Researcher: The target is an LppP/LprE family lipoprotein from Rothia, possibly a single domain of it.

Target sequence: MPENIPTKNPELNTYDPCAEFSWITMDLKNGTGSSPAHLLFFSHGEFIGVAEQKPFGKFVPHRLSPTSVEVRYVYPKADECNACATGQAISVYTFDPQTRQVSRTGELPPVN

Starting minibinder: MSRLERVLRRLRPALRHLARNNPQVRRARAFAASPDVVEVVFDFRDGRRTPVRFPVENFAFLAED

Modelled complex:
Amino acid sequence: MPENIPTKNPELNTYDPCAEFSWITMDLKNGTGSSPAHLLFFSHGEFIGVAEQKPFGKFVPHRLSPTSVEVRYVYPKADECNACATGQAISVYTFDPQTRQVSRTGELPPVN
Amino acid sequence: MSRLERVLRRLRPALRHLARNNPQVRRARAFAASPDVVEVVFDFRDGRRTPVRFPVENFAFLAED
């Protein structure tokens, strides 16, 4: 049985094998919010897919229900630097336990 | 050194950092699945092992000098 190890950032401890739907943010640059990252989805500890096939920079997941998460993507608009980014796109990802598929509604950052 | 090798060299320490910041992740390792595909294997503290595959292009930012 693994021990629960507290983290200094509770949002990073989002994998939950007891949950119908949970996620991990695969952030690869020592916690910088601007590094490209993937969002990985799980159901009862089983990997069920990535949110998007391409990585995105800053995004913030927020659980809406046992089977849904709102993801707020922050992106630089034209002529903005990454530190000055003001663009926002909001998506909701919903897990369907019967099909075991995740669907998305809402918007994504523009493709460049 | 190939782009894939440069990516793996940078990805492995980044995955160790990810594991330190995610208490349910015991470790995460990276492998070349092919010249253009990286496989990341998560070992979770609940005993699960989860391989996930990505195009190497998704990590091109790690190969920049």
């Amino acid at each position: 049985m693994p021990e629960n190890i507290p983290t200094k950032n509770p949002e990073l401890n989002t994998y939950d094998p007891c949950a119908e739907f949970s996620w991990i943010t695969m952030d690869l640059k020592n916690g910088t919010g601007s590094s490209p990252a993937h969002l990985l989805f799980f159901s009862h500890g089983e990997f069920i897919g990535v949110a998007e096939q391409k990585p995105f920079g800053k995004f913030v997941p927020h659980r809406l229900s046992p089977t849904s998460v709102e993801v707020r993507y922050v992106y630089p608009k034209a002529d903005e630097c990454n530190a000055c980014a003001t663009g926002q796109a909001i998506s909701v990802y919903t897990f369907d336990p019967q099909t075991r598929q995740v669907s998305r509604t809402g918007e994504l950052p523009p493709v460049n | 050194m190939s782009r894939l090798e440069r990516v793996l060299r940078r990805l492995r320490p980044a995955l160790r950092h990810l594991a330190r910041n995610n208490p349910q992740v015991r470790r995460a390792r990276a492998f070349a699945a092919s010249p253009d595909v990286v496989e990341v294997v998560f070992d979770f503290r609940d005993g699960r092992r989860t391989p996930v595959r990505f195009p190497v292009e998704n990590f091109a930012f790690l190969a920049e000098d």

Modeller: All structures and binding outcomes here are computed, not measured.

Researcher: The first trial changes binder His17 to Gln, Gln24 to Ile and Arg48 to Tyr. Would you expect weaker binding?

Modeller: Yes, far weaker. Originally, His17 rests on target Asn30, Gln24 on target Tyr15, and Arg48 hydrogen-bonds to the backbone of target His44. The variant cannot be placed reliably, so blame cannot be assigned.

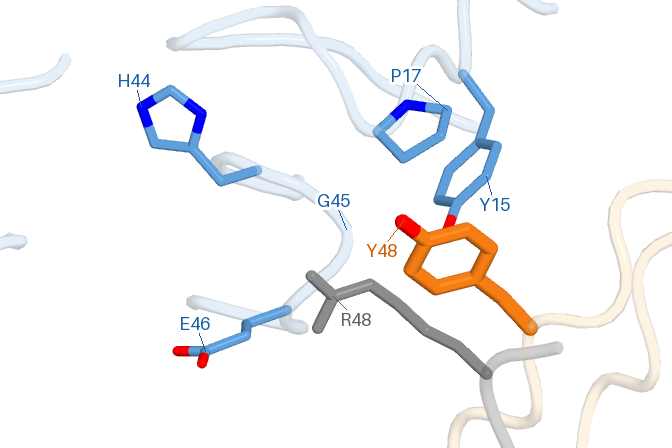
Arg48 to Tyr near target His44 and Gly45, with the old side chain gray, the new orange and target residues blue. Throughout, dashed lines are the polar contacts of just the one model drawn; the text counts only contacts that most of the models share.

Researcher: Is Asn22 to Met with Pro23 to Gln and Phe54 to Asn worth pursuing?

Modeller: No, predicted binding is much worse, again without a dependable pose. The original loop residues only graze the target, whereas Phe54, on the third strand, covers target Met26 and His38. Losing that ring is a plausible but untested cause.

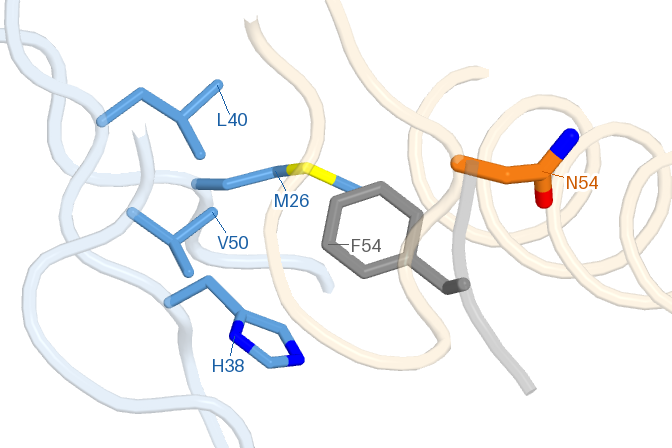
Phe54 to Asn, overlaid on the earlier pose, near target Met26 and His38.

Researcher: Does Arg48 to Trp alone leave binding intact?

Modeller: No, it severely impairs modelled binding. Trp keeps the backbone hydrogen bond to target His44 and the contact with Gly45. Elsewhere, though, binder Leu11 leaves target Leu28, and binder Asn58 loses its hydrogen bond to target His38. A bulky ring at this edge may unsettle the wider fit.

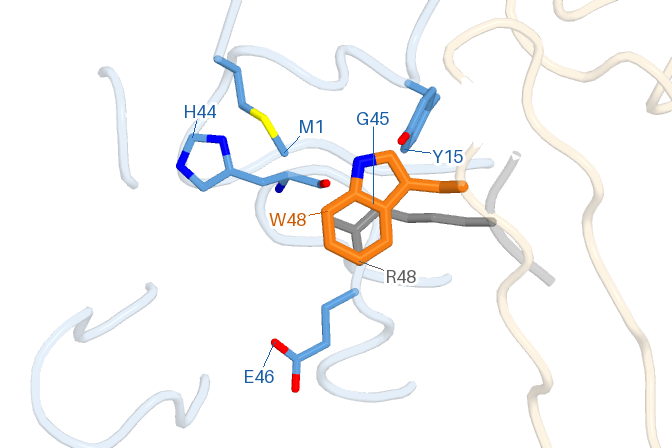
Arg48 to Trp beside target His44 and Gly45.

Researcher: Do Val40 to Ile, Asp46 to Ser and Phe59 to Leu strengthen or weaken binding?

Modeller: They are predicted to weaken it. Ile40 gains packing on target Met26, but Ser46 gives up Asp's contacts with target Tyr15 and Pro17. In the second helix, Phe59 lay against target Met26 and Leu28, while Leu makes only glancing contact, perhaps leaving that nonpolar patch underfilled.

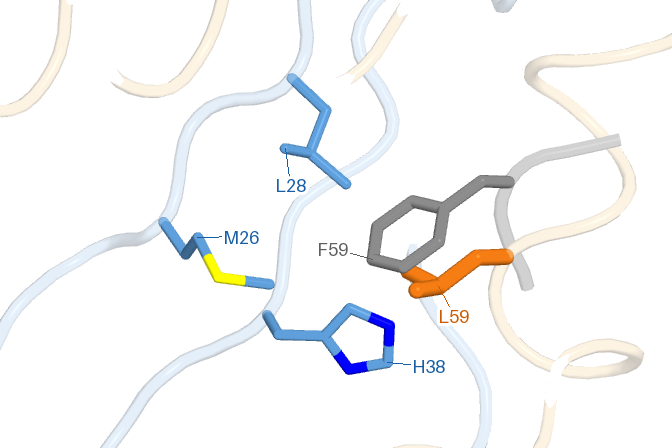
Phe59 to Leu near target Met26, Leu28 and His38.

Researcher: Should Asn22 to Glu with Val52 to Ile bind less well?

Modeller: No, better binding is anticipated, and this becomes the working design. Glu22 reaches target Ile24, which Asn did not, and Ile52 keeps Val's contact with target Phe47 while offering more nonpolar surface. Either could be responsible. The gain comes even though binder Asp46 lets go of target Tyr15 and Pro17.

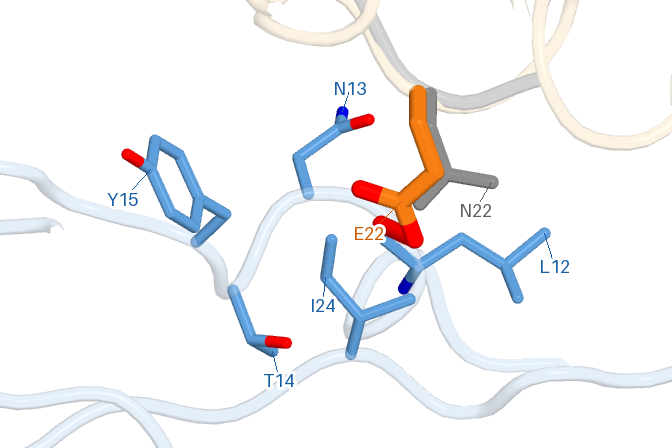
Asn22 to Glu near target Thr14, Tyr15 and Ile24.

Researcher: Is there a case for Ala14 to Leu with Phe44 to Trp?

Modeller: No, computed binding falls far below the working design's. Leu14, in the first helix, adds target Lys29 to Ala's contact with Leu28. Trp44, on the second strand, meets target Tyr15, Ile24 and Phe42, just as Phe did. The contacts don't explain the drop, though crowding is possible.

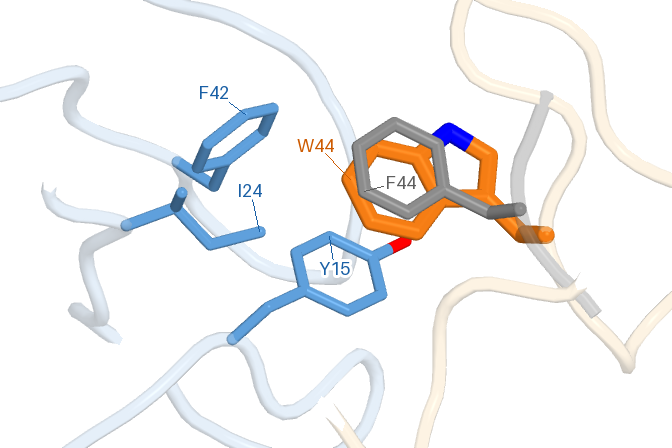
Phe44 to Trp among target Tyr15, Ile24 and Phe42.

Researcher: Does binding survive Ala14 to Leu, Asn21 to Gln and Phe42 to Val?

Modeller: It is predicted to suffer badly. Leu14 still meets target Leu28, and Gln21 loses only faint contacts. Val42, however, reaches neither target Met26 nor Leu40, both of which Phe covered. Leu14 features in both this setback and the previous one, but neither isolates it.

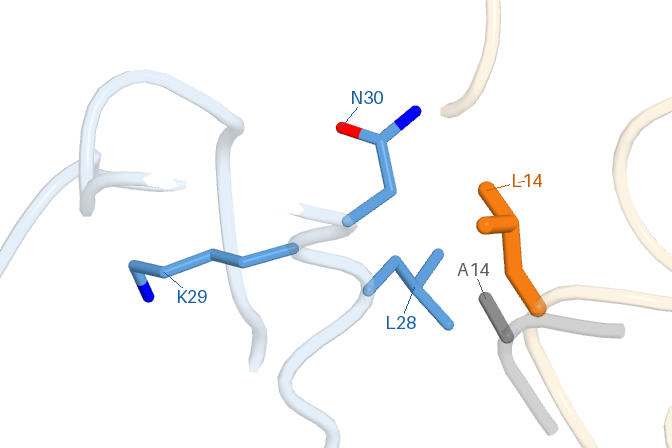
Ala14 to Leu beside target Leu28, Lys29 and Asn30.

Researcher: Which way does Thr50 to Gly move binding?

Modeller: Toward weaker, in the prediction. Thr50 leans on target Phe47 from the third strand, and Gly has no side chain to do so. The binder shifts, and its Leu18 and Phe42 come off target Met26. Thr probably both supplies packing and steadies the strand.

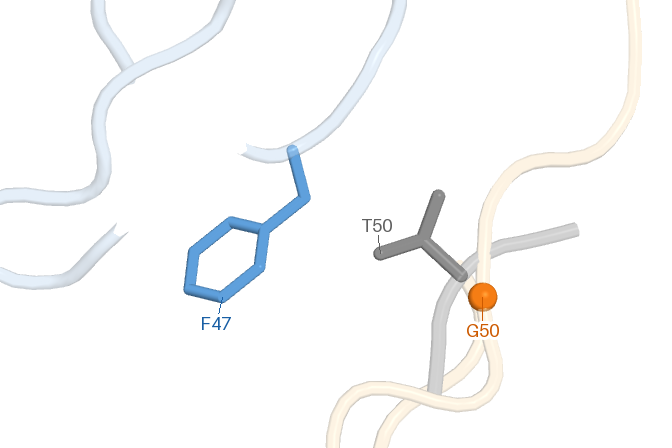
Thr50 to Gly beside target Phe47.

Researcher: Would you anticipate a loss from Leu18 to Asn?

Modeller: No, comparable binding is anticipated, so Leu stays. Asn trades packing on target Met26 for a hydrogen bond to the backbone of target Thr25, while binder Leu15 moves onto Met26. Those gains may offset the loss.

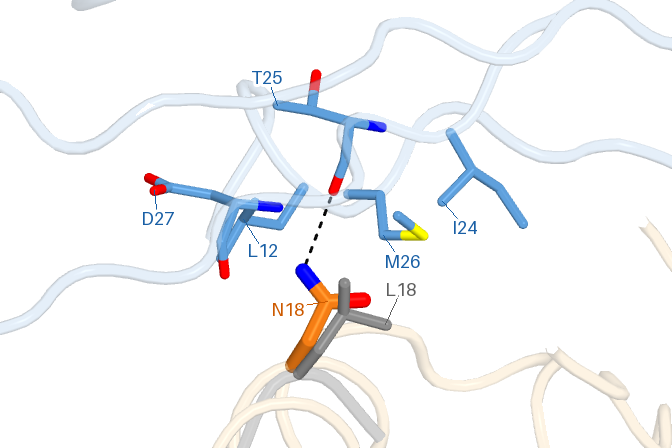
Leu18 to Asn near target Thr25 and Met26.

Researcher: Is Ile52 to Leu with Asn58 to Gln worth taking further?

Modeller: No, modelled binding is far worse. Leu52 still touches target Phe47. Asn58, in the second helix, hydrogen-bonds to target His38 and the Gln53 backbone and rests on Pro55, whereas Gln merely lies against Gln53. Its extra carbon may carry the amide past those partners.

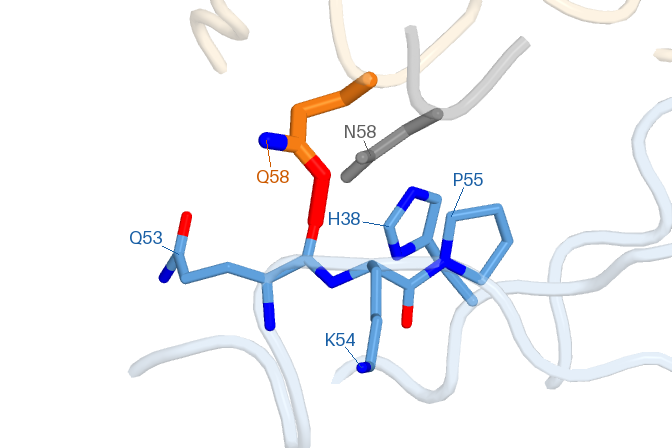
Asn58 to Gln near target His38, Gln53 and Pro55.

Researcher: Does Thr50 to Ser with Asn58 to Gln preserve binding?

Modeller: No, it lowers predicted binding. Ser50, lacking Thr's methyl, only brushes target Phe47. Gln58 manages a hydrogen bond involving backbone with target His38, but loses the one to Gln53. In both Gln58 variants, binder Phe54 also leaves target His38, hinting that Asn's length fits better.

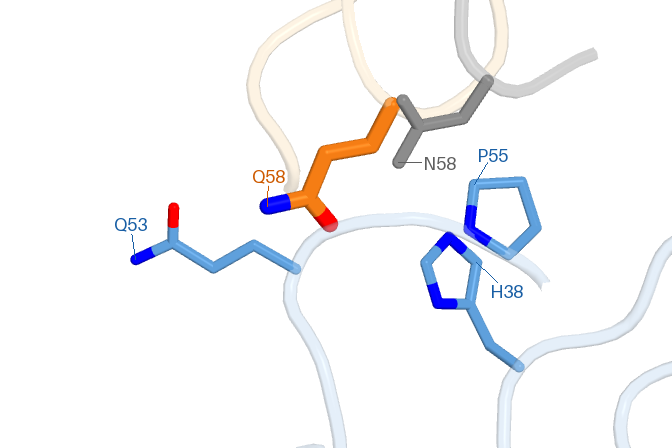
Asn58 to Gln beside target His38, Gln53 and Pro55.

Researcher: Does Gln24 to Leu strengthen or weaken binding?

Modeller: Neither; predicted binding stays about level, and Gln is retained. This loop residue lies against target Tyr15 either way, and Leu adds target Pro17. Extra nonpolar contact here apparently earns little.

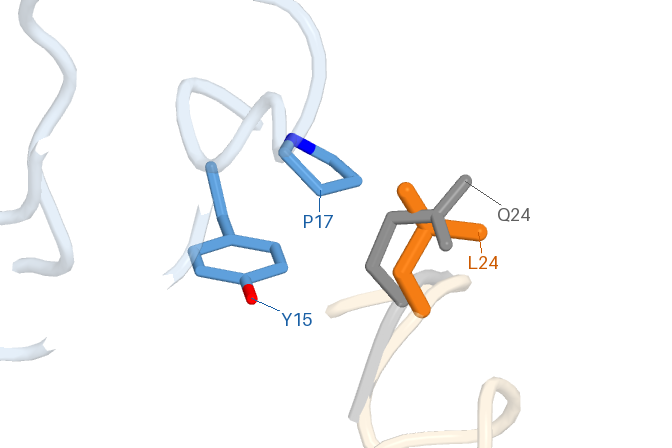
Gln24 to Leu beside target Tyr15 and Pro17.

Researcher: Would Asn21 to Asp, Phe44 to Pro and Phe59 to Asp be expected to bind less well?

Modeller: Yes, much less well, and no trustworthy pose emerges. Asn21 contributes little contact, but both Phe rings cover nonpolar target surface. Pro can disrupt a strand, and Asp59 would put a charge by target Met26 and Leu28, so either could be damaging.

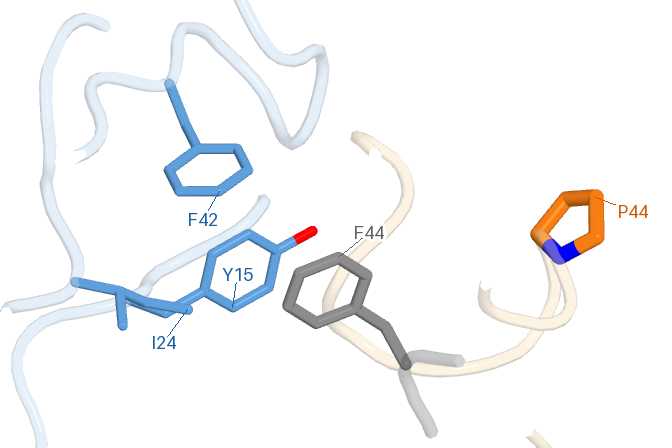
Phe44 to Pro, overlaid on the earlier pose, near target Tyr15, Ile24 and Phe42.

Researcher: Is Phe44 to Lys by itself worth pursuing?

Modeller: No, it is computed to bind worse. Lys hydrogen-bonds to target Tyr15 and the Gly45 backbone, but abandons target Ile24 and Phe42. New polar contacts seem a poor exchange for a ring that fits this hydrophobic cluster.

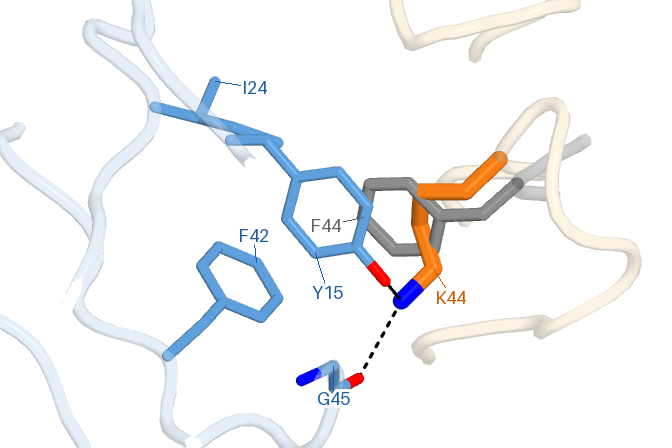
Phe44 to Lys among target Tyr15, Ile24, Phe42 and Gly45.

Researcher: Does Asn21 to Arg leave binding intact?

Modeller: Yes, and it improves the prediction, so Arg21 joins the working design. From the end of the first helix, Asn only skims target Leu12 and Asn13. The longer Arg hydrogen-bonds to the backbone of target Thr25, and binder Asp46 regains its bond to target Tyr15. Reach probably helps.

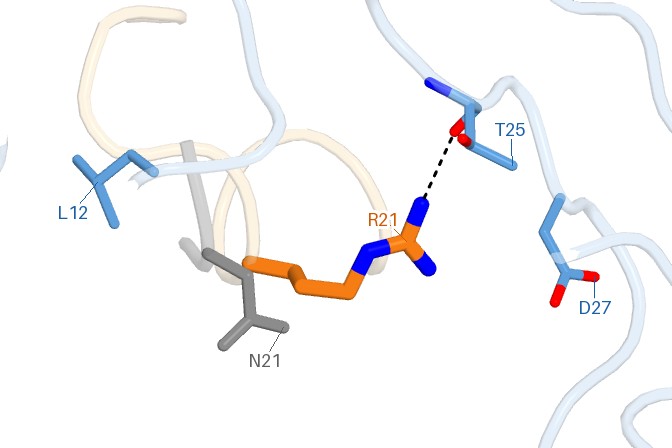
Asn21 to Arg near target Leu12, Thr25 and Asp27.

Researcher: What do Glu22 to Tyr, Arg48 to Lys and Phe61 to Arg do to binding?

Modeller: They are predicted to strengthen it, and all three are carried forward. Glu22, by now hydrogen-bonded to target Thr14, gives way to a ring that lies on target Tyr15 and Ile24 and bonds to the Thr25 backbone, which binder Arg21 releases. Lys48 keeps contact with target Gly45 without Arg's hydrogen bonds. Arg61 largely gives up Phe's packing on target Ser35 and Pro36, while binder Leu62 settles on Pro36. Tyr22 looks the likeliest contributor, though this trial cannot separate them.

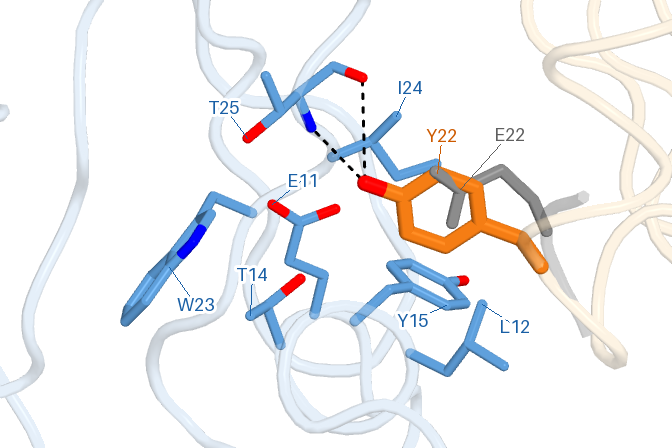
Glu22 to Tyr near target Thr14, Tyr15, Ile24 and Thr25.

Researcher: Would you expect Tyr22 to Asn, Val40 to Leu and Arg61 to Gly to reduce binding?

Modeller: Yes, a large reduction is expected. Asn22 scarcely reaches target Ile24 and loses Tyr15 and Thr25. Leu40 gains packing on target Met26, and Gly61 forfeits only light contacts, although Gly can loosen a helix. The missing ring may explain part of the loss.

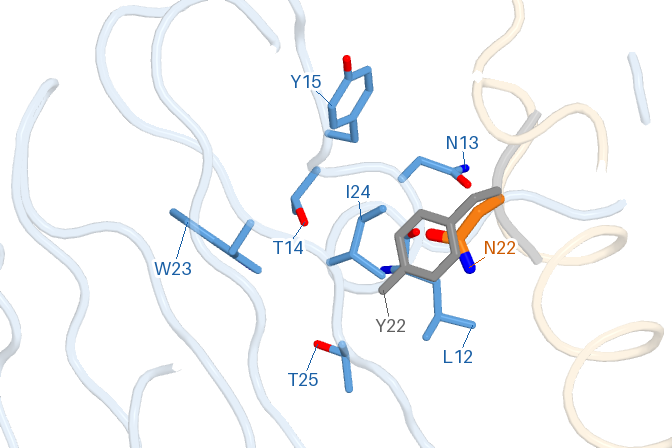
Tyr22 to Asn near target Tyr15, Ile24 and Thr25.

Researcher: Does Arg21 to Lys with Phe42 to Tyr merit pursuing?

Modeller: No, predicted binding is worse. Lys21 loses the light touch Arg now has on the target. Tyr42 keeps target Ile24 and Leu40 but drops Met26. Its hydroxyl may suit this nonpolar patch poorly, though either substitution could matter.

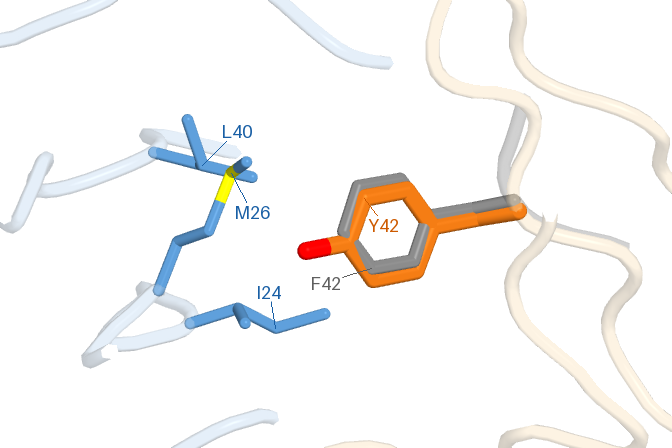
Phe42 to Tyr among target Ile24, Met26 and Leu40.

Researcher: Does binding hold with only Tyr22 to Glu?

Modeller: No, modelled binding weakens. Glu recovers its hydrogen bond to target Thr14, and binder Arg21 its bond to target Thr25, but the ring's packing on target Tyr15 and Ile24 disappears. This isolates Tyr22 as beneficial, probably because it combines packing with a backbone hydrogen bond.

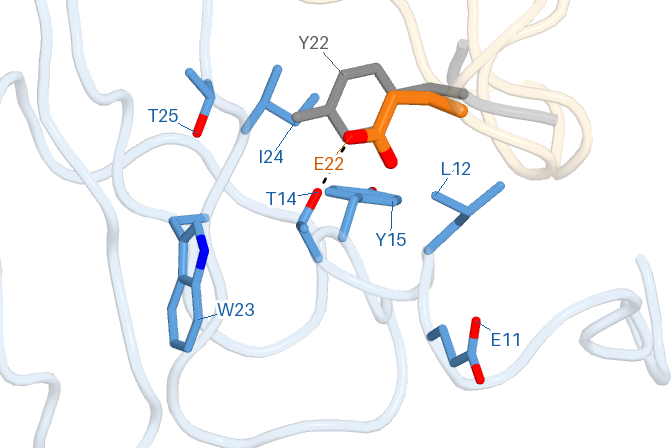
Tyr22 to Glu near target Thr14, Tyr15, Ile24 and Thr25.

Researcher: Which design comes out best overall?

Modeller: The one carrying Asn21 to Arg, Asn22 to Tyr, Arg48 to Lys, Val52 to Ile and Phe61 to Arg. It is predicted to bind far better than the start, with a confidently modelled interface.

Final sequence: MSRLERVLRRLRPALRHLARRYPQVRRARAFAASPDVVEVVFDFRDGKRTPIRFPVENFARLAED

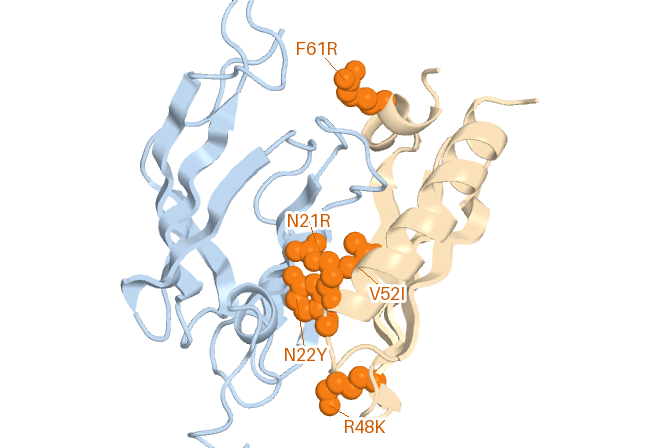
The final complex, with the target pale blue, the binder pale orange and side chains that differ from the start as orange spheres.

Researcher: What does this target want from a binder?

Modeller: The predictions favor broad hydrophobic cover of its strands. Binder Phe42, Phe44, Phe54 and Phe59 span target Tyr15, Ile24, Met26, Leu28, His38, Leu40 and Phe42, while binder Thr50 and Ile52 rest on target Phe47. Around that core, the binder does best with Tyr22 for packing and hydrogen bonding, a long Arg21, and the short amide of Asn58 by target His38 and Gln53.

The predictions argue against an aromatic at binder position 48, Gly at 50 and Lys at 44. From combined substitutions only, they also discourage Leu14, Gln58 and other replacements of the core Phe residues. Binder positions 18 and 24 tolerate the single substitutions tried. Added contacts alone are a poor guide, since several variants gain some and are still predicted to bind worse.